Engineer: The target is UPF0235 protein FHS83_001546 from Alphaproteobacteria, possibly one domain of it: MDETVTFHVRLTPKGGRDAVEGWETASDGSRHVKARVRAVPEDGKANAALVQLLAKTLGVPKSAIEIVAGATARLKRIEARGENLRARLEAL

The starting nanobody, numbered sequentially like the target, is: QVQLVESGGGLVQPGGRLRLSCAASGFSIRSVTMQWYRQSPGTERELVAAIKAGSGATDYGDSVKGRFTISRDNAKTTVYLEMNSLKPEDTATYYCSAEDSFLQYWGRGTQVTVSS

The two are predicted to dock like this:
């Protein structure tokens, strides 16, 4: 059975590498994943690179990853579908 | 594995009532905020009701205050939404959600249709 989850990612475009850098706690106690991609922010390129990076990291197809909010912001809300996603996300 | 399964939706006349259930597994429902959201086609999901982790404090969307009640049964690991005085505007897919500071989990939804 697939889980459907949402979580936040703070994306740094033009970041020198494509990498998921783990969880960070914001001042309000909420948590987000830090990520960076080489791709530039323009024309959705950084977003596309983020989707591919997250799919690889979580072991799901790209179609299972969607940016559901914050497409033009660094803090993005991501929806993912797949098995054991909580365990995989906790391991970042 | 976390799962949320909604039930109790259906077709009901205006002024009617329904009780939605959300069966939860894979976690303690006292340890997270449990929520009901709803969504009509072409709109964003909107928060309907929430019951907070631990304390059980409740909160409601303005359009449902006084008509809807969220509750939980920790022994059955089930969250309920009691819906009274239903209006056509309440027609939507209703989703159960569980949220901590880390993730938000979603059920598949149950359809509620209020039609005269």
């Amino acid at each position: 059975m697939d889980e459907t989850v949402t979580f936040h990612v703070r994306l740094t475009p033009k970041g020198g590498r494509d990498a998921v850098e783990g969880w960070e706690t914001a001042s309000d106690g909420s948590r987000h994943v830090k990520a960076r991609v080489r791709a530039v922010p323009e024309d959705g390129k950084a977003n596309a690179a983020l989707v591919q990076l997250l799919a690889k990291t979580l072991g799901v197809p790209k179609s299972a990853i969607e940016i559901v909010a914050g497409a033009t912001a660094r803090l993005k809300r991501i929806e993912a579908r797949g098995e054991n996603l909580r365990a995989r996300l906790e391991a970042l | 594995q976390v799962q949320l399964v909604e039930s109790g939706g259906g077709l009901v006349q205006p002024g009617g009532r329904l009780r939605l259930s959300c069966a939860a597994s894979g976690f303690s429902i006292r340890s997270v905020t449990m929520q009901w959201y709803r969504q009509s086609p072409g709109t964003e999901r909107e928060l309907v009701a929430a019951i907070k982790a631990g304390s059980g404090a409740t909160d409601y969307g303005d359009s449902v205050k006084g008509r809807f009640t969220i509750s939980r049964d920790n022994a059955k690991t089930t969250v309920y939404l009691e819906m009274n005085s239903l209006k056509p505007e309440d027609t939507a897919t209703y989703y159960c959600s569980a949220e901590d500071s880390f993730l938000q989990y979603w059920g598949r939804g149950t359809q509620v249709t209020v039609s005269s």

Analyst: Every structure and binding verdict here comes from computation, not experiment.

Engineer: The first trial makes Q104->Y and Y105->E in the binder's CDR3. Q104 hydrogen-bonds to target T6 and R77, while Y105 lies against target V5 and R86, hydrogen-bonding to the latter. What happens?

Analyst: Predicted binding is far weaker, and no reliable pose emerges. Putting a charge against greasy V5 may be costly, but either mutation could be responsible. The start remains the incumbent.

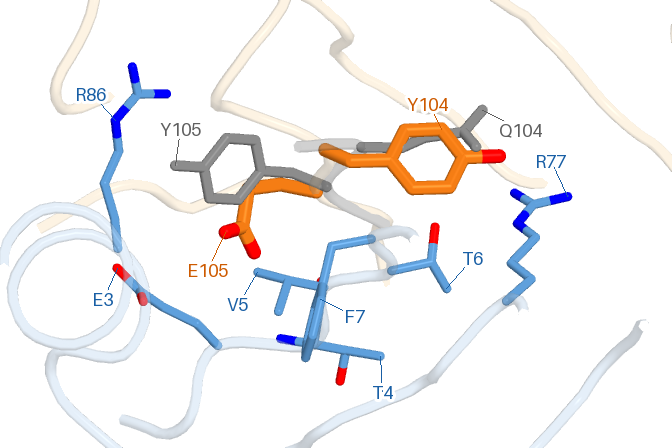
Q104->Y and Y105->E overlaid on the earlier pose near target V5, T6, R77 and R86, with old side chains gray, new ones orange and target residues blue. Only one of the repeated predictions is pictured each time, with dashes for its possible hydrogen bonds; the text goes by what most predictions agree on, which may be fewer bonds.

Engineer: What about S101->P with F102->H? S101 makes a backbone hydrogen bond with target R31, and F102 rests on target W23.

Analyst: The score is essentially level, so neither stays. P101 keeps the backbone bond, and H102 touches W23 and hydrogen-bonds to R31. Possibly offsetting that, binder D100 loses its salt bridge to target R86 and sits near the like-charged target E90.

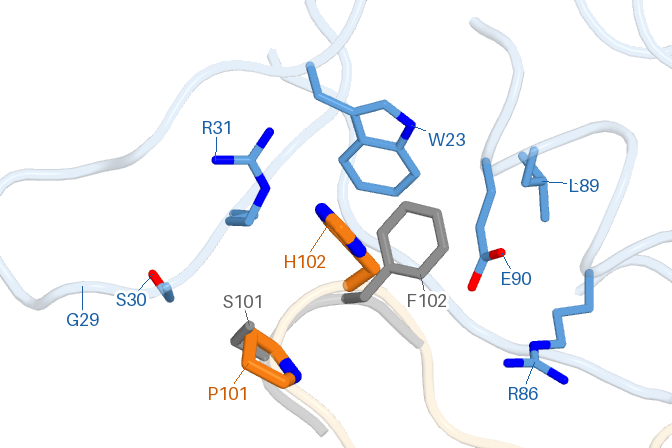
S101->P and F102->H with target W23, R31, R86 and E90.

Engineer: And S101->Q alone, at that same backbone contact?

Analyst: Predicted binding is about unchanged, and the incumbent stands. Q101 leans on R31 without the backbone bond, and D100 again trades R86 for proximity to E90. Binder V2 and G26 pick up contacts with R86, perhaps compensating.

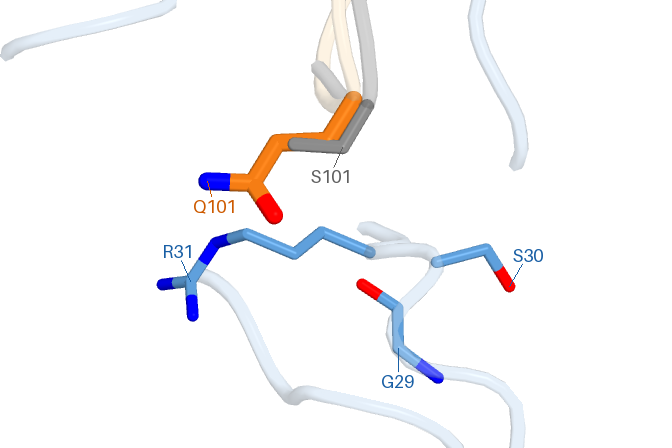
S101->Q beside target G29, S30 and R31.

Engineer: Next come D100->E and Y105->F. Both old residues engage target R86, by salt bridge and hydrogen bond respectively.

Analyst: This is a large predicted gain and becomes the incumbent. E100 keeps the salt bridge, and F105 still covers V5 and R86 without the hydroxyl. Binder L103 adds contact with V5, though S101 loses its backbone bond. A longer acid may reach R86 more comfortably, or phenylalanine may suit the greasy patch; the trial cannot separate them.

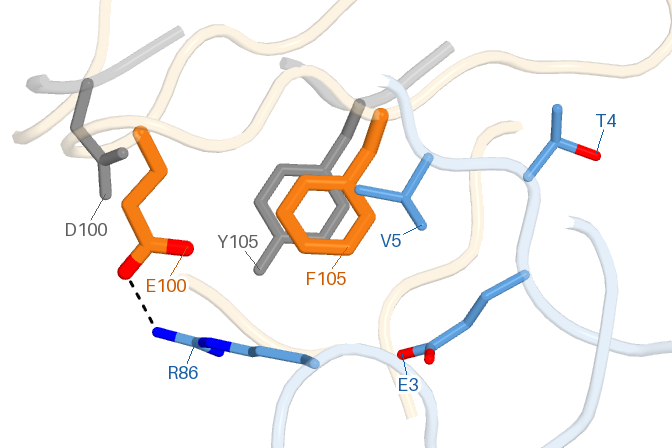
D100->E and Y105->F near target V5 and R86.

Engineer: How about F102->Y with L103->S? F102 now touches target W23, S30 and R31, and L103 nestles among target V5, F7, W23, R86 and L89.

Analyst: The variant is a much poorer predicted binder and is dropped. Y102 contacts W23, R31 and target E90, but S103 only grazes its surroundings. A small polar residue probably leaves that hydrophobic pocket underfilled.

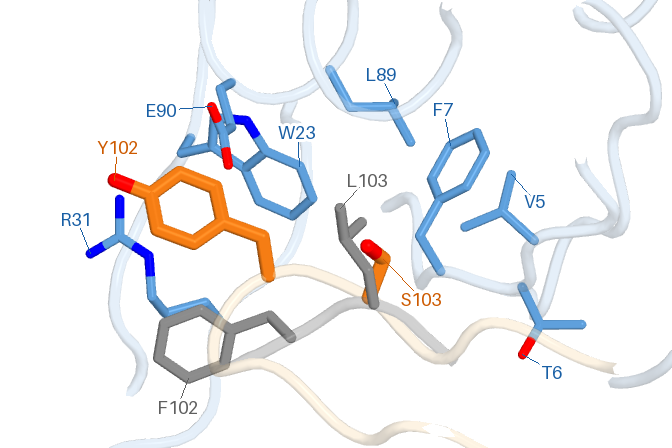
F102->Y and L103->S among target V5, F7, W23, R31 and L89.

Engineer: Take E100->N and F105->Y, changing the acid paired with target R86 and the ring over V5 and R86.

Analyst: It is far inferior by the score, so E100 and F105 stay. Y105 packs much as before, but neutral N100 forms no salt bridge and merely brushes E90. Losing the charge is a plausible cause, although the restored hydroxyl may contribute.

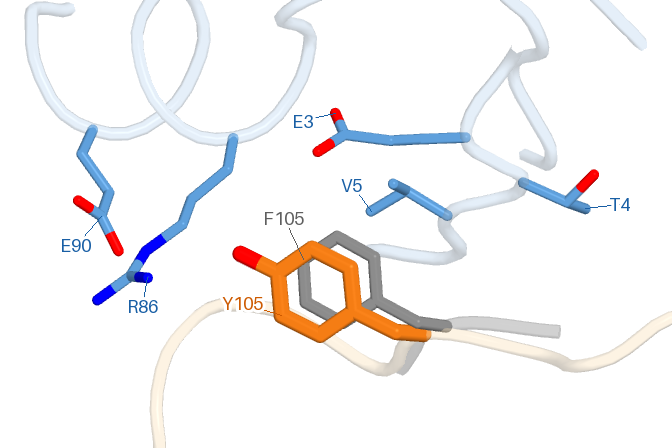
F105->Y near target V5 and R86.

Engineer: What does A57->K do in CDR2, where the alanine has no consistent target contact?

Analyst: It makes no real predicted difference and is not kept. The lysine finds no lasting partner either, presumably being too far from the target.

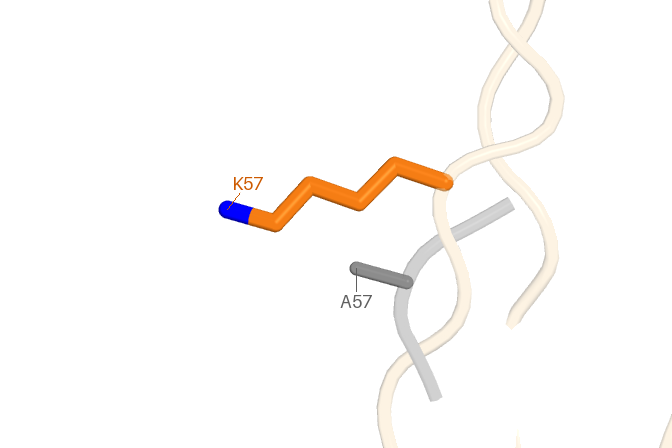
A57->K, with no target residue close enough to draw.

Engineer: Now F102->D and L103->F, replacing the ring by target W23 and R31 and the leucine in the pocket.

Analyst: The result roughly ties the incumbent by the score, and nothing carries forward. D102 forms a salt bridge with R31, while F103 contacts target V5, W23, R86, L89 and E90. Both may be tolerated, or their effects may cancel.

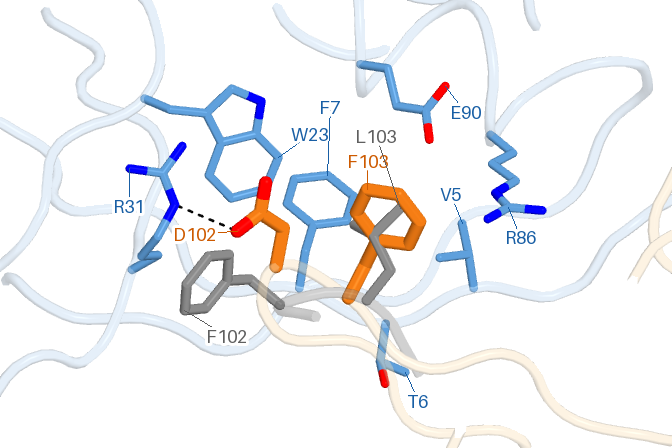
F102->D and L103->F with target V5, W23, R31 and R86.

Engineer: In CDR1, F27 only skims target R86. What follows from F27->N?

Analyst: A large predicted loss, so F27 stays. N27 has no steady target contact, but so small a change hardly explains the result. The ring may support the nanobody's own loop structure.

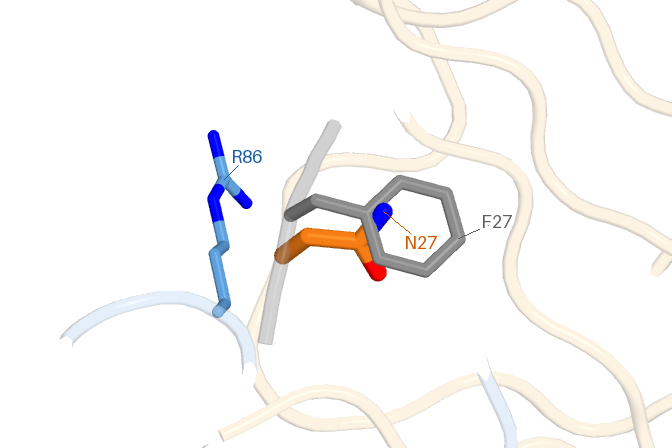
F27->N near target R86.

Engineer: Suppose F102->H comes with L103->V, again changing the ring beside target W23 and the pocket residue.

Analyst: That is superior by the score and becomes the incumbent. H102 lies against target S30 and R31, and V103 retains V5, W23 and L89. Contacts shrink, so a compact hydrophobe may simply seat the loop better, though neither mutation is isolated.

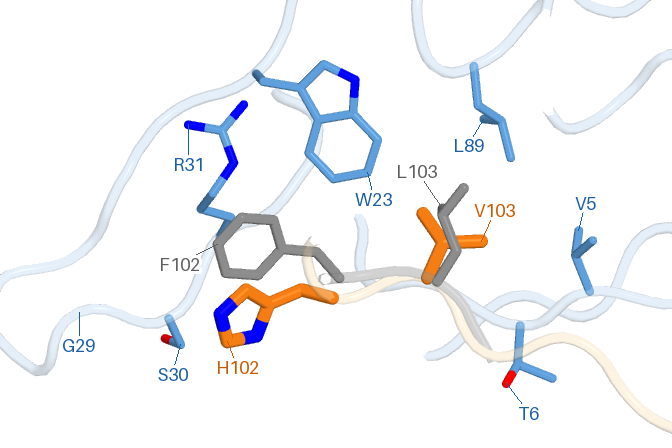
F102->H and L103->V with target V5, W23, S30, R31 and L89.

Engineer: Then F27->Q with V103->F? F27 still skims target R86, and V103 touches target V5, W23 and L89.

Analyst: The pair is predicted to weaken binding greatly and is discarded. F103 reaches more of the pocket and Q27 still grazes R86, but binder G26 loses its backbone bond to R86, and binder V2 its packing on target E3. Since F103 appears earlier without a net penalty, suspicion leans toward position 27.

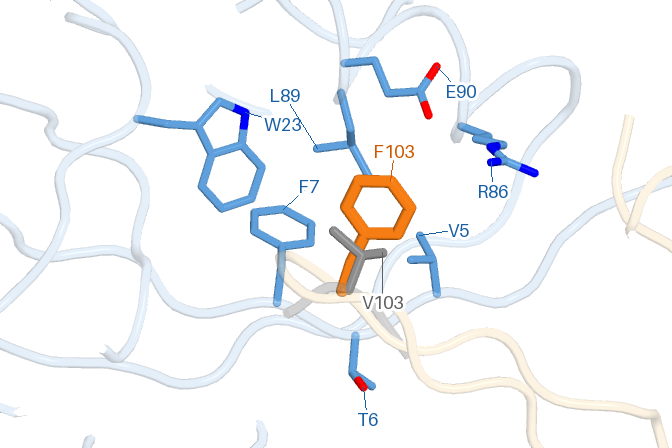
V103->F among target V5, F7, W23, R86 and L89.

Engineer: And F27->Y with V103->A, at those same two contacts?

Analyst: Predicted binding is weaker, so the incumbent holds. Y27 has no stable target contact, the G26 bond to R86 disappears again, and A103 hardly reaches the pocket walls. Either a disturbed CDR1 or an underfilled pocket could account for it.

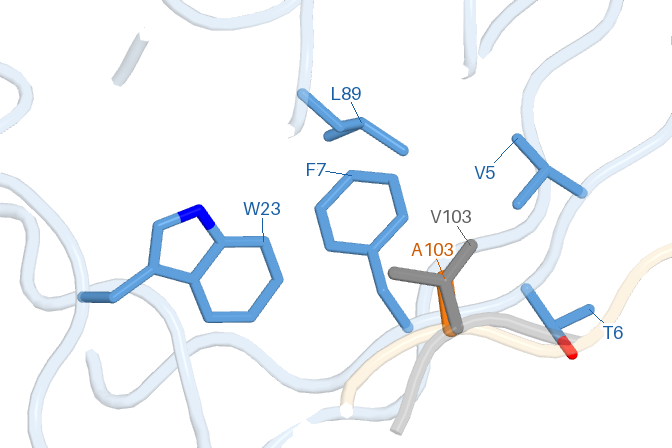
V103->A beside target V5, F7, W23 and L89.

Engineer: What if V103->A accompanies F105->A? Both old side chains touch target V5, and F105 also covers R86.

Analyst: The design is a far poorer predicted binder, with no trustworthy pose, and is set aside. Trimming both probably removes too much of the hydrophobic contact around V5.

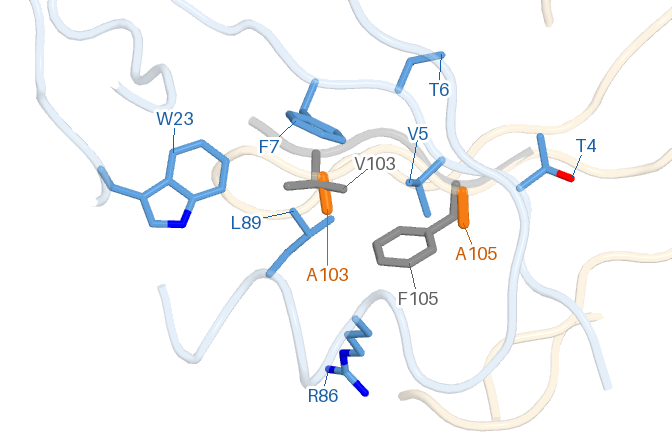
V103->A and F105->A overlaid on the earlier pose near target V5, W23, R86 and L89.

Engineer: Consider H102->R and F105->N. The histidine lies against target S30 and R31, the phenylalanine against V5 and R86.

Analyst: Again the predicted loss is large, no pose is dependable, and the incumbent stays. Arginine might repel R31, and asparagine is probably a poor cover for V5, but these are inferences from chemistry alone.

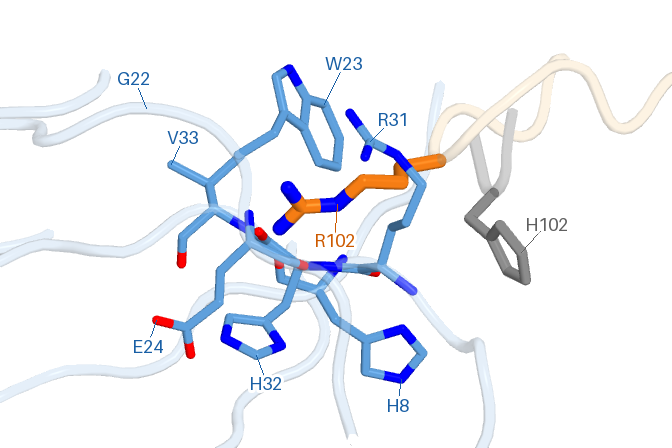
H102->R overlaid on the earlier pose near target W23, E24 and R31.

Engineer: What about H102->G alone, removing the side chain that meets target S30 and R31?

Analyst: It is predicted to strengthen binding and becomes the incumbent. G102 only brushes target T6, F7, H8, W23 and R31, while binder S101 gains a backbone hydrogen bond to R31. Glycine may let the loop settle more favorably.

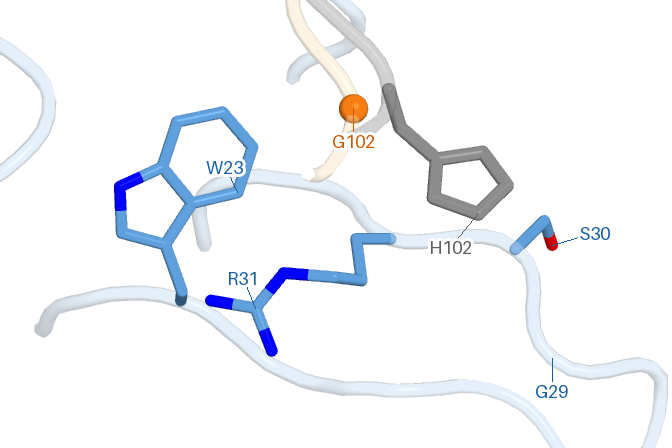
H102->G near target W23, S30 and R31.

Engineer: And G102->W with F105->M? The glycine has only those glancing contacts, and F105 still covers target V5 and R86.

Analyst: This is inferior by the score and is not kept. W102 spreads across target W23, R31, R86, L89 and E90, and M105 touches target E3, V5 and R86. However, V103 loses W23, G26 loses its bond to R86, and S101 bonds differently to R31. Tryptophan may displace its neighbors, though methionine could share the blame.

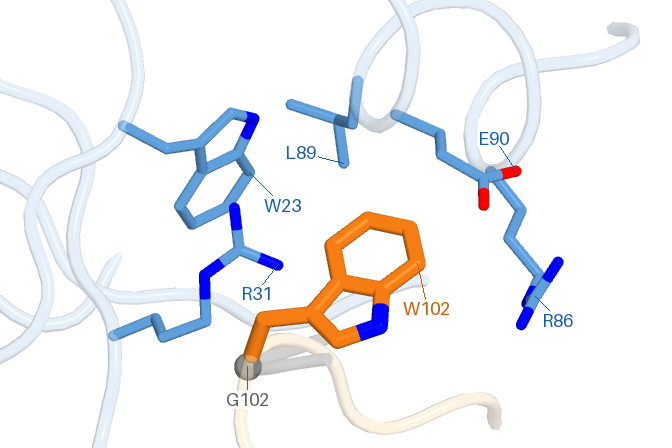
G102->W with target W23, R31, R86, L89 and E90.

Engineer: Which design is best overall?

Analyst: The incumbent carrying D100->E, F102->G, L103->V and Y105->F, which is a far better predicted binder than the start and has a confidently modelled interface: QVQLVESGGGLVQPGGRLRLSCAASGFSIRSVTMQWYRQSPGTERELVAAIKAGSGATDYGDSVKGRFTISRDNAKTTVYLEMNSLKPEDTATYYCSAEESGVQFWGRGTQVTVSS

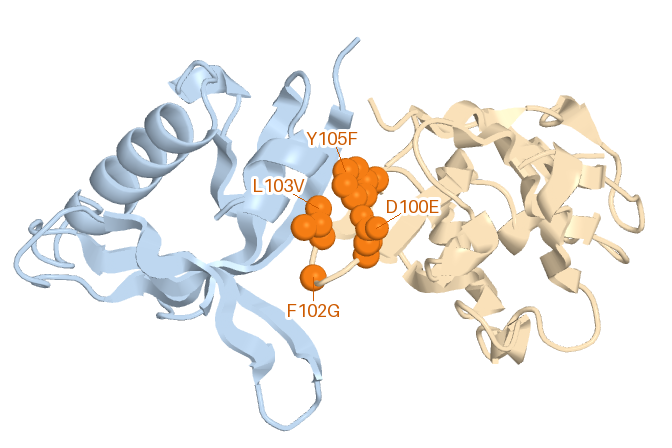
The final complex, target pale blue and binder pale orange, with side chains that differ from the start as orange spheres.

Engineer: So what does this target want from a binder?

Analyst: The predictions favor backbone pairing with its edge near the N-terminus: binder Q104 with target T6, and framework W106 with target T4. Binder Q1, V2 and Q3 add contacts around target M1 and E3.

Alongside that, they favor an acid at binder position 100 for target R86, a compact hydrophobe such as valine at 103 for target V5, W23 and L89, and phenylalanine at 105 over V5 and R86. This evidence comes from paired mutations. Glycine at 102 beats histidine directly, although several larger residues are tolerated there.

They also favor keeping binder F27, despite its minimal target contact. Designs fare worse in the predictions when they neutralize position 100, shrink 103 to alanine or serine, or make 105 small or strongly polar. Extra contacts from bulky side chains do not by themselves bring a predicted gain.